# Fitting a nanobody to a DUF7448 domain-containing protein

The site on this DUF7448 domain-containing protein poses a problem of mixed chemistry. Its strands and loops place greasy side chains, which favor burial, beside polar and charged groups, which need water or a partner. All structures and binding changes here come from a computer model judging predicted interfaces, not from measurement.

Target sequence: MRRNRMYRWHNDDFEFEGLVGKTFTRVDKKGSDELVFYDTDGEIYVMYHEQDCCESVYIEDIDGDLEDLLHSPVLMAEEVRQEGKDSDWGTSTWTFYKIATIKGTVTLRWLGESNGYYSESVDFVRVTNEDDKRSYQENN

Starting nanobody: QLQLVESGGGLVQAGGSMRLSCAASGSLINYVVGWHRQAPGKQRELVAAILGGLTYYDDSVKGRFTISRDNTKNTVYLQMNSLKVEDTAVYYCARIDLGYGFKYYWGQGTQVTVSS

The two are predicted to dock like this:
Amino acid sequence: MRRNRMYRWHNDDFEFEGLVGKTFTRVDKKGSDELVFYDTDGEIYVMYHEQDCCESVYIEDIDGDLEDLLHSPVLMAEEVRQEGKDSDWGTSTWTFYKIATIKGTVTLRWLGESNGYYSESVDFVRVTNEDDKRSYQENN
Amino acid sequence: QLQLVESGGGLVQAGGSMRLSCAASGSLINYVVGWHRQAPGKQRELVAAILGGLTYYDDSVKGRFTISRDNTKNTVYLQMNSLKVEDTAVYYCARIDLGYGFKYYWGQGTQVTVSS
């Protein structure tokens, strides 16, 4: 039984820095759960969290304008993780993505929280599975 | 201290061609370099930019202008073809640092005048 729209292991893990040189035609934000990047070559990249159980991992903030990422080559793409404050009830992790074209810079801030036993990380994949790719191409 | 010096401007008839040069006092490798222009009474606007092999062009010049670089001469070029009267402006070269917001290091500019 699938817990997510797609499985990470059916697709290729992708280094965020590898976006340098790509030109996007579309970037979709789906709630606080997912960002989908469509490039000019028809490739699709998905930033999301593959849910394990009881953790909460979500887009906490976006600084900048996602429209600035379109129709111009990516000139910079960086990922930085930072451990957040621990509490009596668990742990947290901040993940920052900085991505820029000549039009502007966008910073994505993800917050992951758990009881210390589940992944708080953000997944970034290139969609290579044909069924998954077709699903994202149909703008679901 | 980085210095950028533009050259190659002047008077040209509509439909003509001109090449601008931006010579730098230091290496431009790994830096974004842009050509901007400012017509009288208008804001300075980005025309083209280059980082390594990656290029950007404003829609108003796409297909007519070509940005290129010669790393051995620390020089960036703007080849301008099929010039129009509306291309008349002072053209500025800039190094653009993308860190915490964009920071610009400007040259002094070179005048391009396109006559009909």

Numbering runs sequentially along each chain and follows no antibody convention. All mutations are in the binder.

## 1. G52N

Q: Binder G52, in CDR2, has no consistent target contact. Is the interaction likely to be reinforced by G52N?

A: No, it is predicted to stay as is. Asparagine finds no steady partner either, and the starting design remains the best so far.

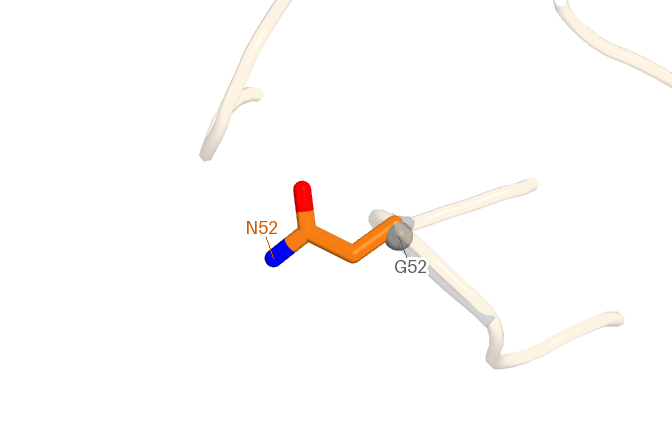
G52N, with the old residue gray and the new orange; target residues, blue in other close-ups, are too distant to appear. Each close-up shows one of several predicted models, with close polar atoms joined by dashes; the text follows the consensus of the predictions, so the two can differ.

## 2. Y56E

Q: Binder Y56, in CDR2, rests against target S72 and I102. Would Y56E hurt the binder's grip?

A: Yes, predicted binding weakens sharply, and the candidate cannot be placed reliably. In this background, the binder may depend on the ring to cover target I102.

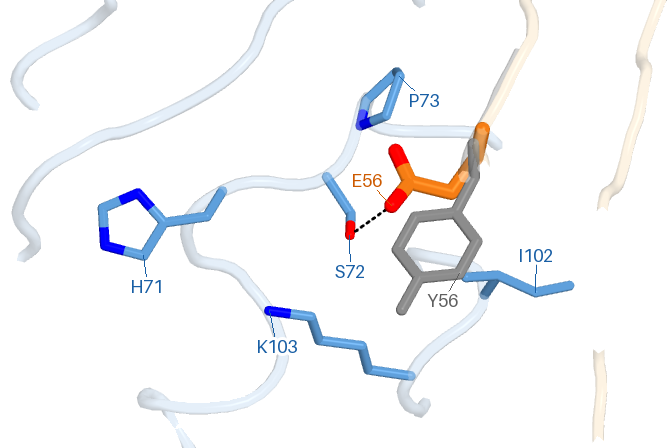
Y56E with target H71, S72, P73, I102 and K103.

## 3. I96R

Q: Binder I96, in CDR3, only grazes target I102. What does I96R do to affinity?

A: It leaves predicted affinity about unchanged and is not kept. Arginine hydrogen-bonds to the backbone of target T101 and I102 and lies against I102 and G104. However, the binder shifts: its L46 trades target I102 for K103, its Y56 gains K103, and its L54 leaves G21 and L75 for I102. Gains and losses plausibly cancel.

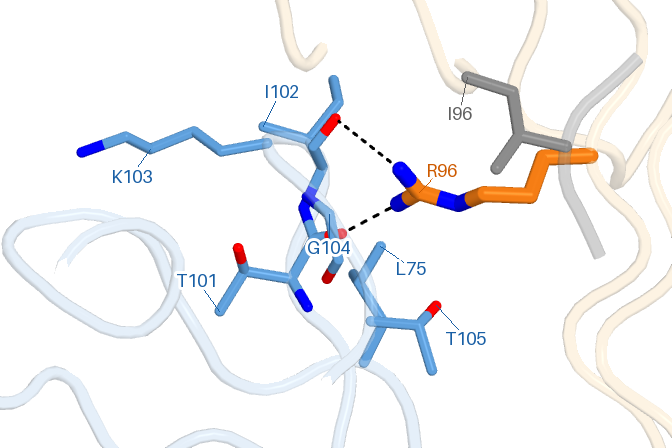
I96R, with the old binder overlaid on the new pose, near target L75 and T101 through T105.

## 4. L54I+Y100F+F102L

Q: Binder L54, in CDR2, touches target G21 and L75. In CDR3, Y100 brushes target K98, and F102 covers target I102 and G104. Is L54I+Y100F+F102L a stronger binder than the best design so far?

A: No, it is computed to be roughly equivalent and is set aside. I54 meets target V20, G21 and P73, while F100 still only brushes K98. L102 scarcely reaches target T101 and I102, and binder A49 loses I102. A gain at one position could be masking a loss at another.

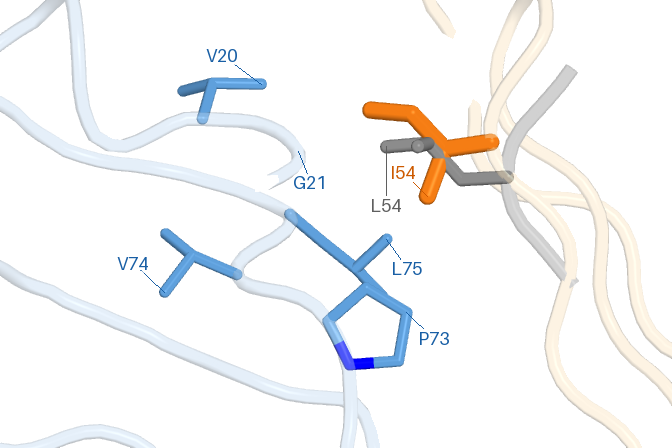
L54I with target V20, G21, P73, V74 and L75.

## 5. L51I+L54I+I96V

Q: Binder L51, in CDR2, sits against target L75, binder L54 touches G21 and L75, and binder I96 grazes I102. How would L51I+L54I+I96V change engagement with the target?

A: It greatly weakens modelled engagement, leaving no dependable bound arrangement. All three side chains remain greasy, which suggests a problem of shape, but this candidate alone cannot assign blame.

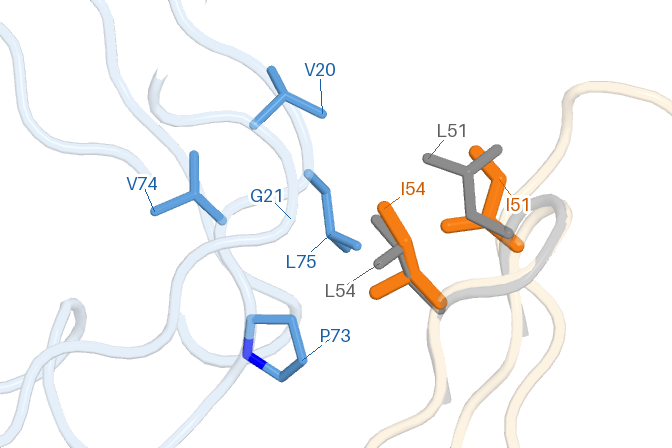
L54I and L51I with target V20, G21, P73, V74 and L75.

## 6. Y56S

Q: Binder Y56 lies against target S72 and I102. Is the interaction likely to be reinforced by Y56S?

A: No, it is predicted to be badly undermined, and the binder's placement becomes uncertain. Serine offers a hydroxyl but lacks the ring's reach and surface, which the starting design appears to need.

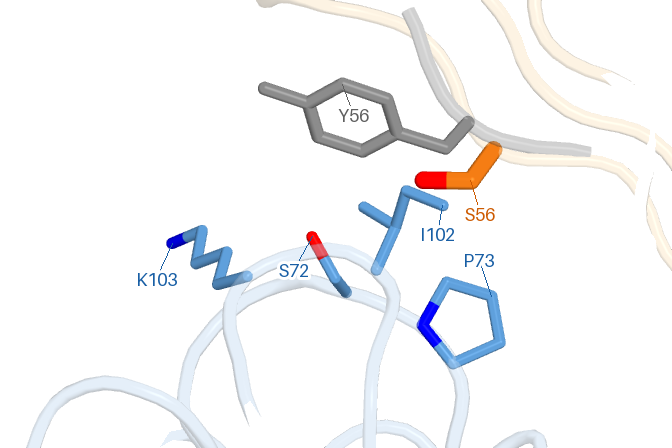
Y56S with target S72, P73, I102 and K103.

## 7. L98F

Q: Binder L98, in CDR3, leans on target L75. Would L98F hurt the binder's grip?

A: Yes, it is expected to weaken binding severely, and no convincing complex emerges. A larger, flat ring may not fit where leucine does.

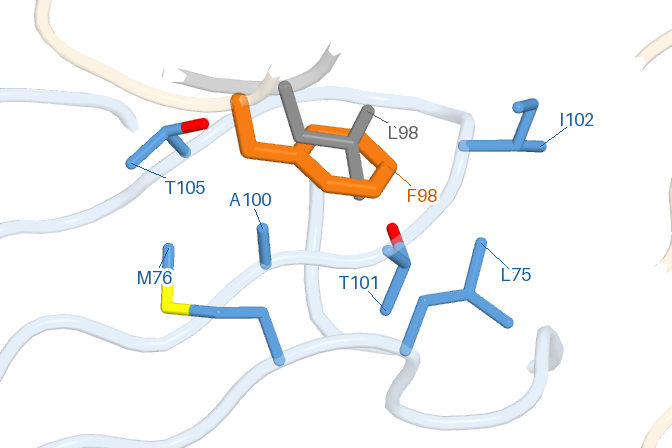
L98F with target L75, M76, A100, T101, I102 and T105.

## 8. L51I

Q: Binder L51 contacts target L75. What does L51I alone do to affinity?

A: It lowers predicted affinity steeply, leaving no trustworthy contacts to inspect. Isoleucine branches closer to the backbone, which probably spoils the fit. This mutation could by itself account for candidate 5.

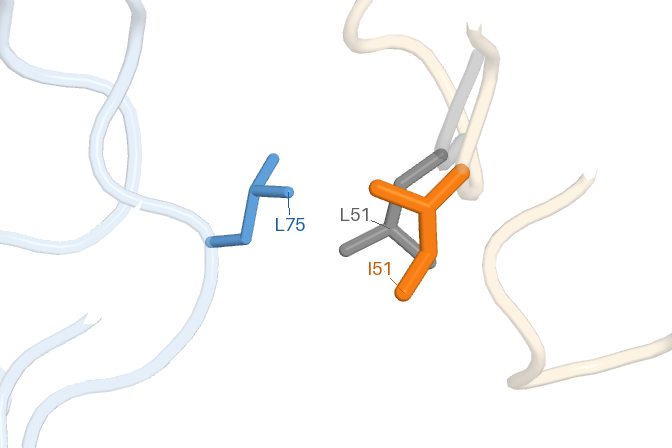
L51I with target L75.

## 9. L51V

Q: Binder L51 reaches from CDR2 to target L75. Is the L51V variant a stronger binder than the best design so far?

A: No, it is predicted to be much weaker, with no well-defined position on the target. Valine shares isoleucine's early branch and is shorter, so both results suggest a need for leucine's shape.

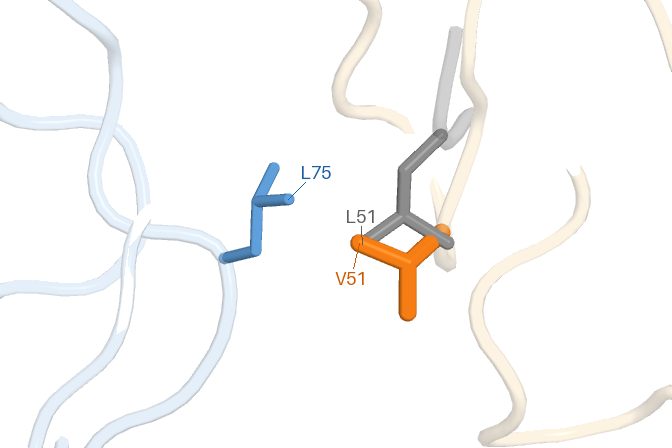
L51V with target L75.

## 10. V32I

Q: Binder V32, in CDR1, also touches target L75. How would V32I change engagement?

A: It weakens computed engagement drastically, and the binding geometry is unresolved. The binder's cluster around target L75 may have no room for even one extra carbon.

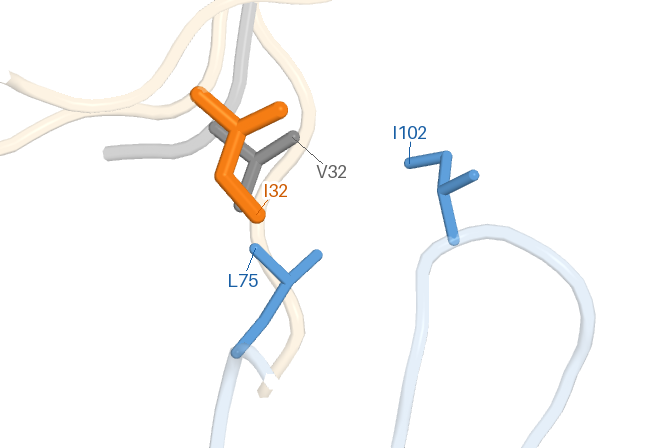
V32I with target L75 and I102.

## 11. F102Q

Q: Binder F102 covers target I102 and G104. Is the interaction likely to be reinforced by F102Q?

A: No, the prediction is a heavy loss, with no credible placement. Glycine leaves the target's backbone open to a flat ring, and a flexible polar amide is probably a poor substitute.

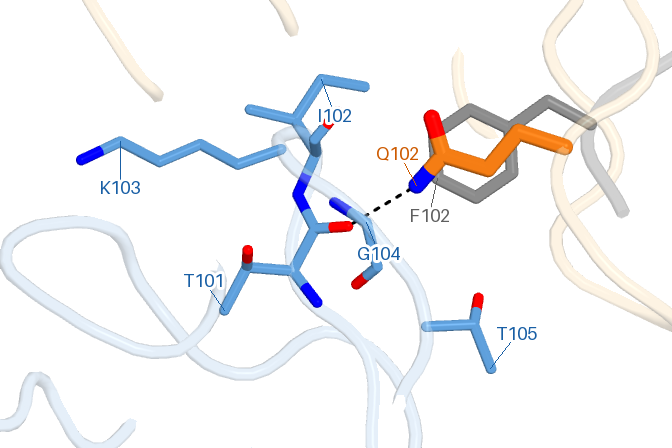
F102Q with target T101 through T105.

## 12. L54Y

Q: Binder L54 rests on target G21 and L75. Would L54Y hurt the binder's grip?

A: Yes, modelled binding falls a long way, and the complex is too uncertain to interpret. Tyrosine may be too bulky here. The starting design is still the best so far.

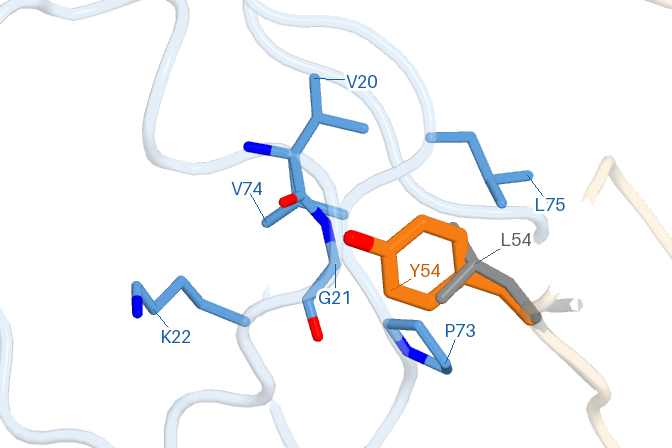
L54Y, overlaid on the earlier design's pose, with target V20 through K22 and P73 through L75.

## 13. Y100D

Q: Binder Y100 makes only glancing contact with target K98. What does Y100D do to affinity?

A: It raises predicted affinity and is carried forward. Aspartate forms a salt bridge with target K98. Nearby, binder L98 gains target M76, and the backbone of binder G99 hydrogen-bonds to target T105. The charge pair, unavailable to tyrosine or phenylalanine, plausibly helps seat CDR3.

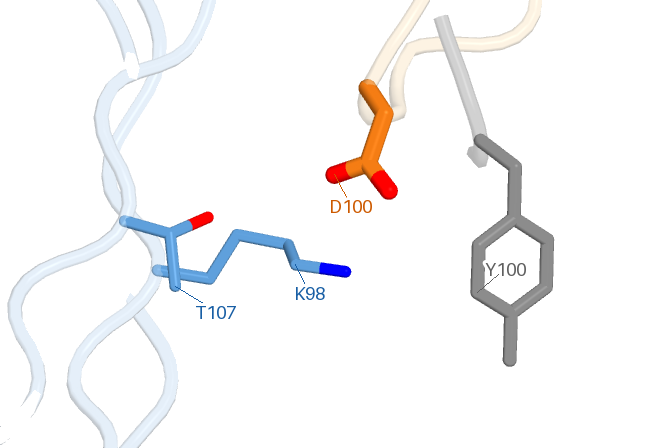
Y100D with target K98 and T107.

## 14. F102L

Q: In the Y100D design, binder F102 still covers target I102 and G104. Does adding F102L make a stronger binder than the best design so far?

A: No, it is predicted to be weaker, so phenylalanine stays. Leucine touches target K103 and G104, and binder I96 picks up target I102, but binder G99 loses its hydrogen bond to T105. Leucine seems to replace the ring only partly, a cost that other mutations may have offset in candidate 4.

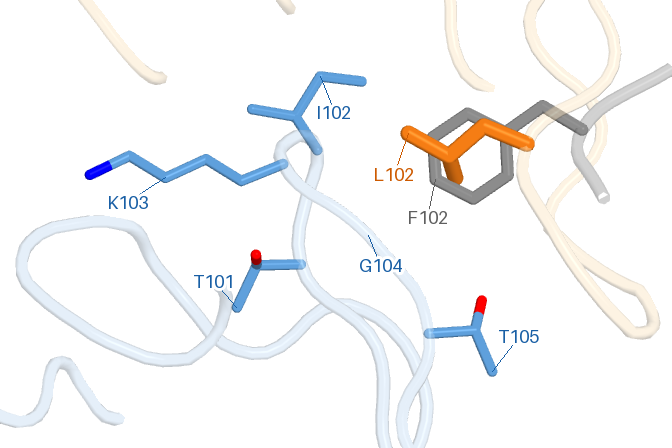
F102L with target T101 through T105.

## 15. L54I

Q: Binder L54 now contacts target G21, P73 and L75. How would L54I change engagement?

A: It strengthens predicted engagement and joins Y100D in the best design so far. Isoleucine keeps those contacts and adds target V20. The early branch disfavored at binder position 51 apparently suits this patch.

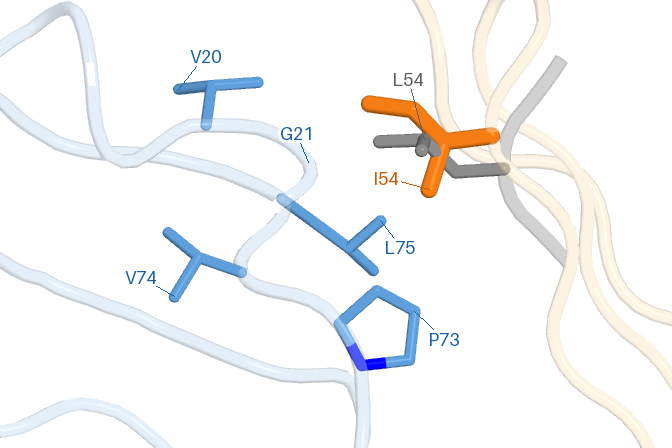
L54I with target V20, G21, P73, V74 and L75.

## 16. G52N+G53E+Y56E

Q: Binder G52 and G53, in CDR2, lack steady contacts, while Y56 lies against target S72, P73 and I102. Is the interaction likely to be reinforced by G52N+G53E+Y56E?

A: Yes, it is predicted to be reinforced, and all three mutations are kept. E56 hydrogen-bonds to target S72 while still touching P73 and I102. N52 and E53 find no lasting partners, and binder I54 loses target L75.

Y56E alone is very damaging in candidate 2. Perhaps D100 and I54 now anchor the binder well enough to spare the ring, or replacing the glycines reshapes CDR2. No single mutation can take the credit.

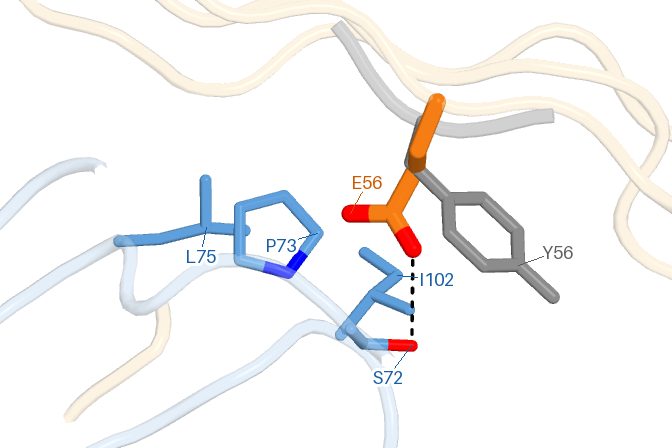
Y56E with target S72, P73, L75 and I102.

## 17. E56D

Q: Binder E56 hydrogen-bonds to target S72 and touches P73 and I102. Would E56D hurt the binder's grip?

A: No, binding is expected to hold steady. The shorter aspartate loses target I102 but keeps P73 and the hydrogen bond, which seem sufficient in this background. With no clear gain, glutamate stays.

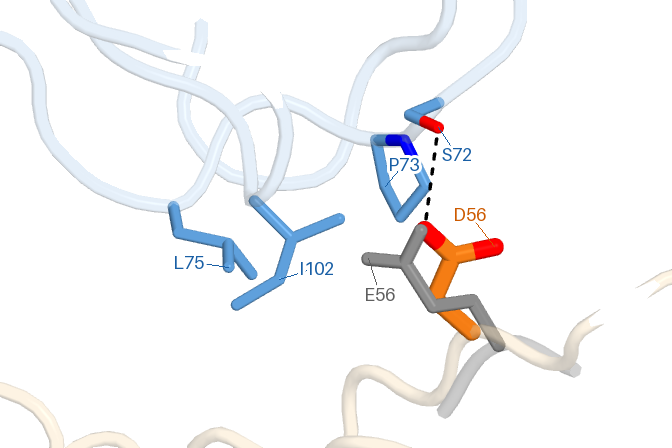
E56D with target S72, P73, L75 and I102.

## 18. D97E

Q: Binder D97, in CDR3, has no persistent target contact. What does D97E do to affinity?

A: It leaves computed affinity essentially unchanged and is not adopted. Glutamate preserves the charge and likewise finds no stable partner.

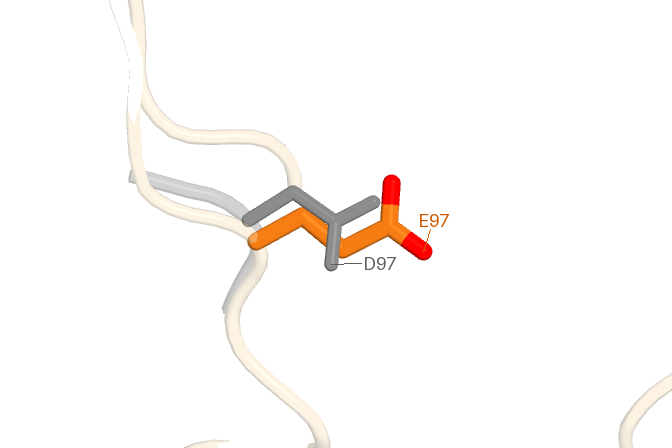
D97E, with no target residue near enough to draw.

## What this target wants

The best design overall is candidate 16, which carries G52N+G53E+L54I+Y56E+Y100D. It is predicted to bind far better than the starting nanobody, through a confidently modelled interface.

Final sequence: QLQLVESGGGLVQAGGSMRLSCAASGSLINYVVGWHRQAPGKQRELVAAILNEITEYDDSVKGRFTISRDNTKNTVYLQMNSLKVEDTAVYYCARIDLGDGFKYYWGQGTQVTVSS

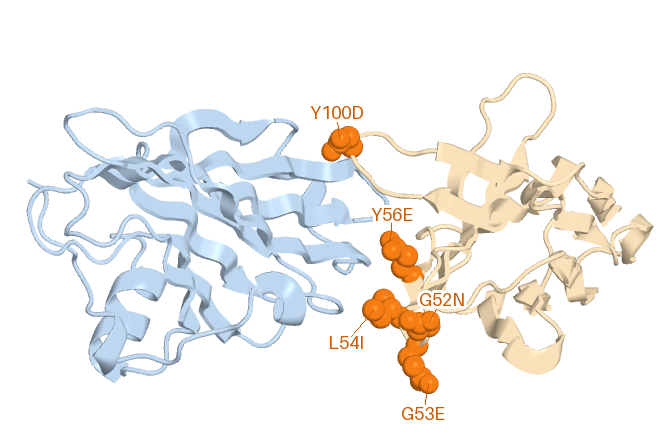
The final complex, with the target pale blue, the binder pale orange and the side chains that differ from the start as orange spheres.

The predictions favor a closely fitted greasy center, with binder V32, L51 and L98 around target L75. Beside it, they favor phenylalanine at binder position 102 over target I102, K103 and G104, with the binder's framework L46 also touching I102. Isoleucine suits position 54, against target V20, G21 and P73.

Around that center, they favor polar groups with partners. Aspartate at binder position 100 pairs with target K98, alongside the backbone hydrogen bond from binder G99 to target T105. Either glutamate or aspartate at position 56 can engage target S72, although an acid is tolerated there only in candidates carrying the other retained mutations.

They disfavor extra bulk at binder positions 32 and 98, isoleucine or valine at 51, tyrosine at 54, and losing the ring at 102. They also argue against removing the ring at 56 from an otherwise unchanged starting design.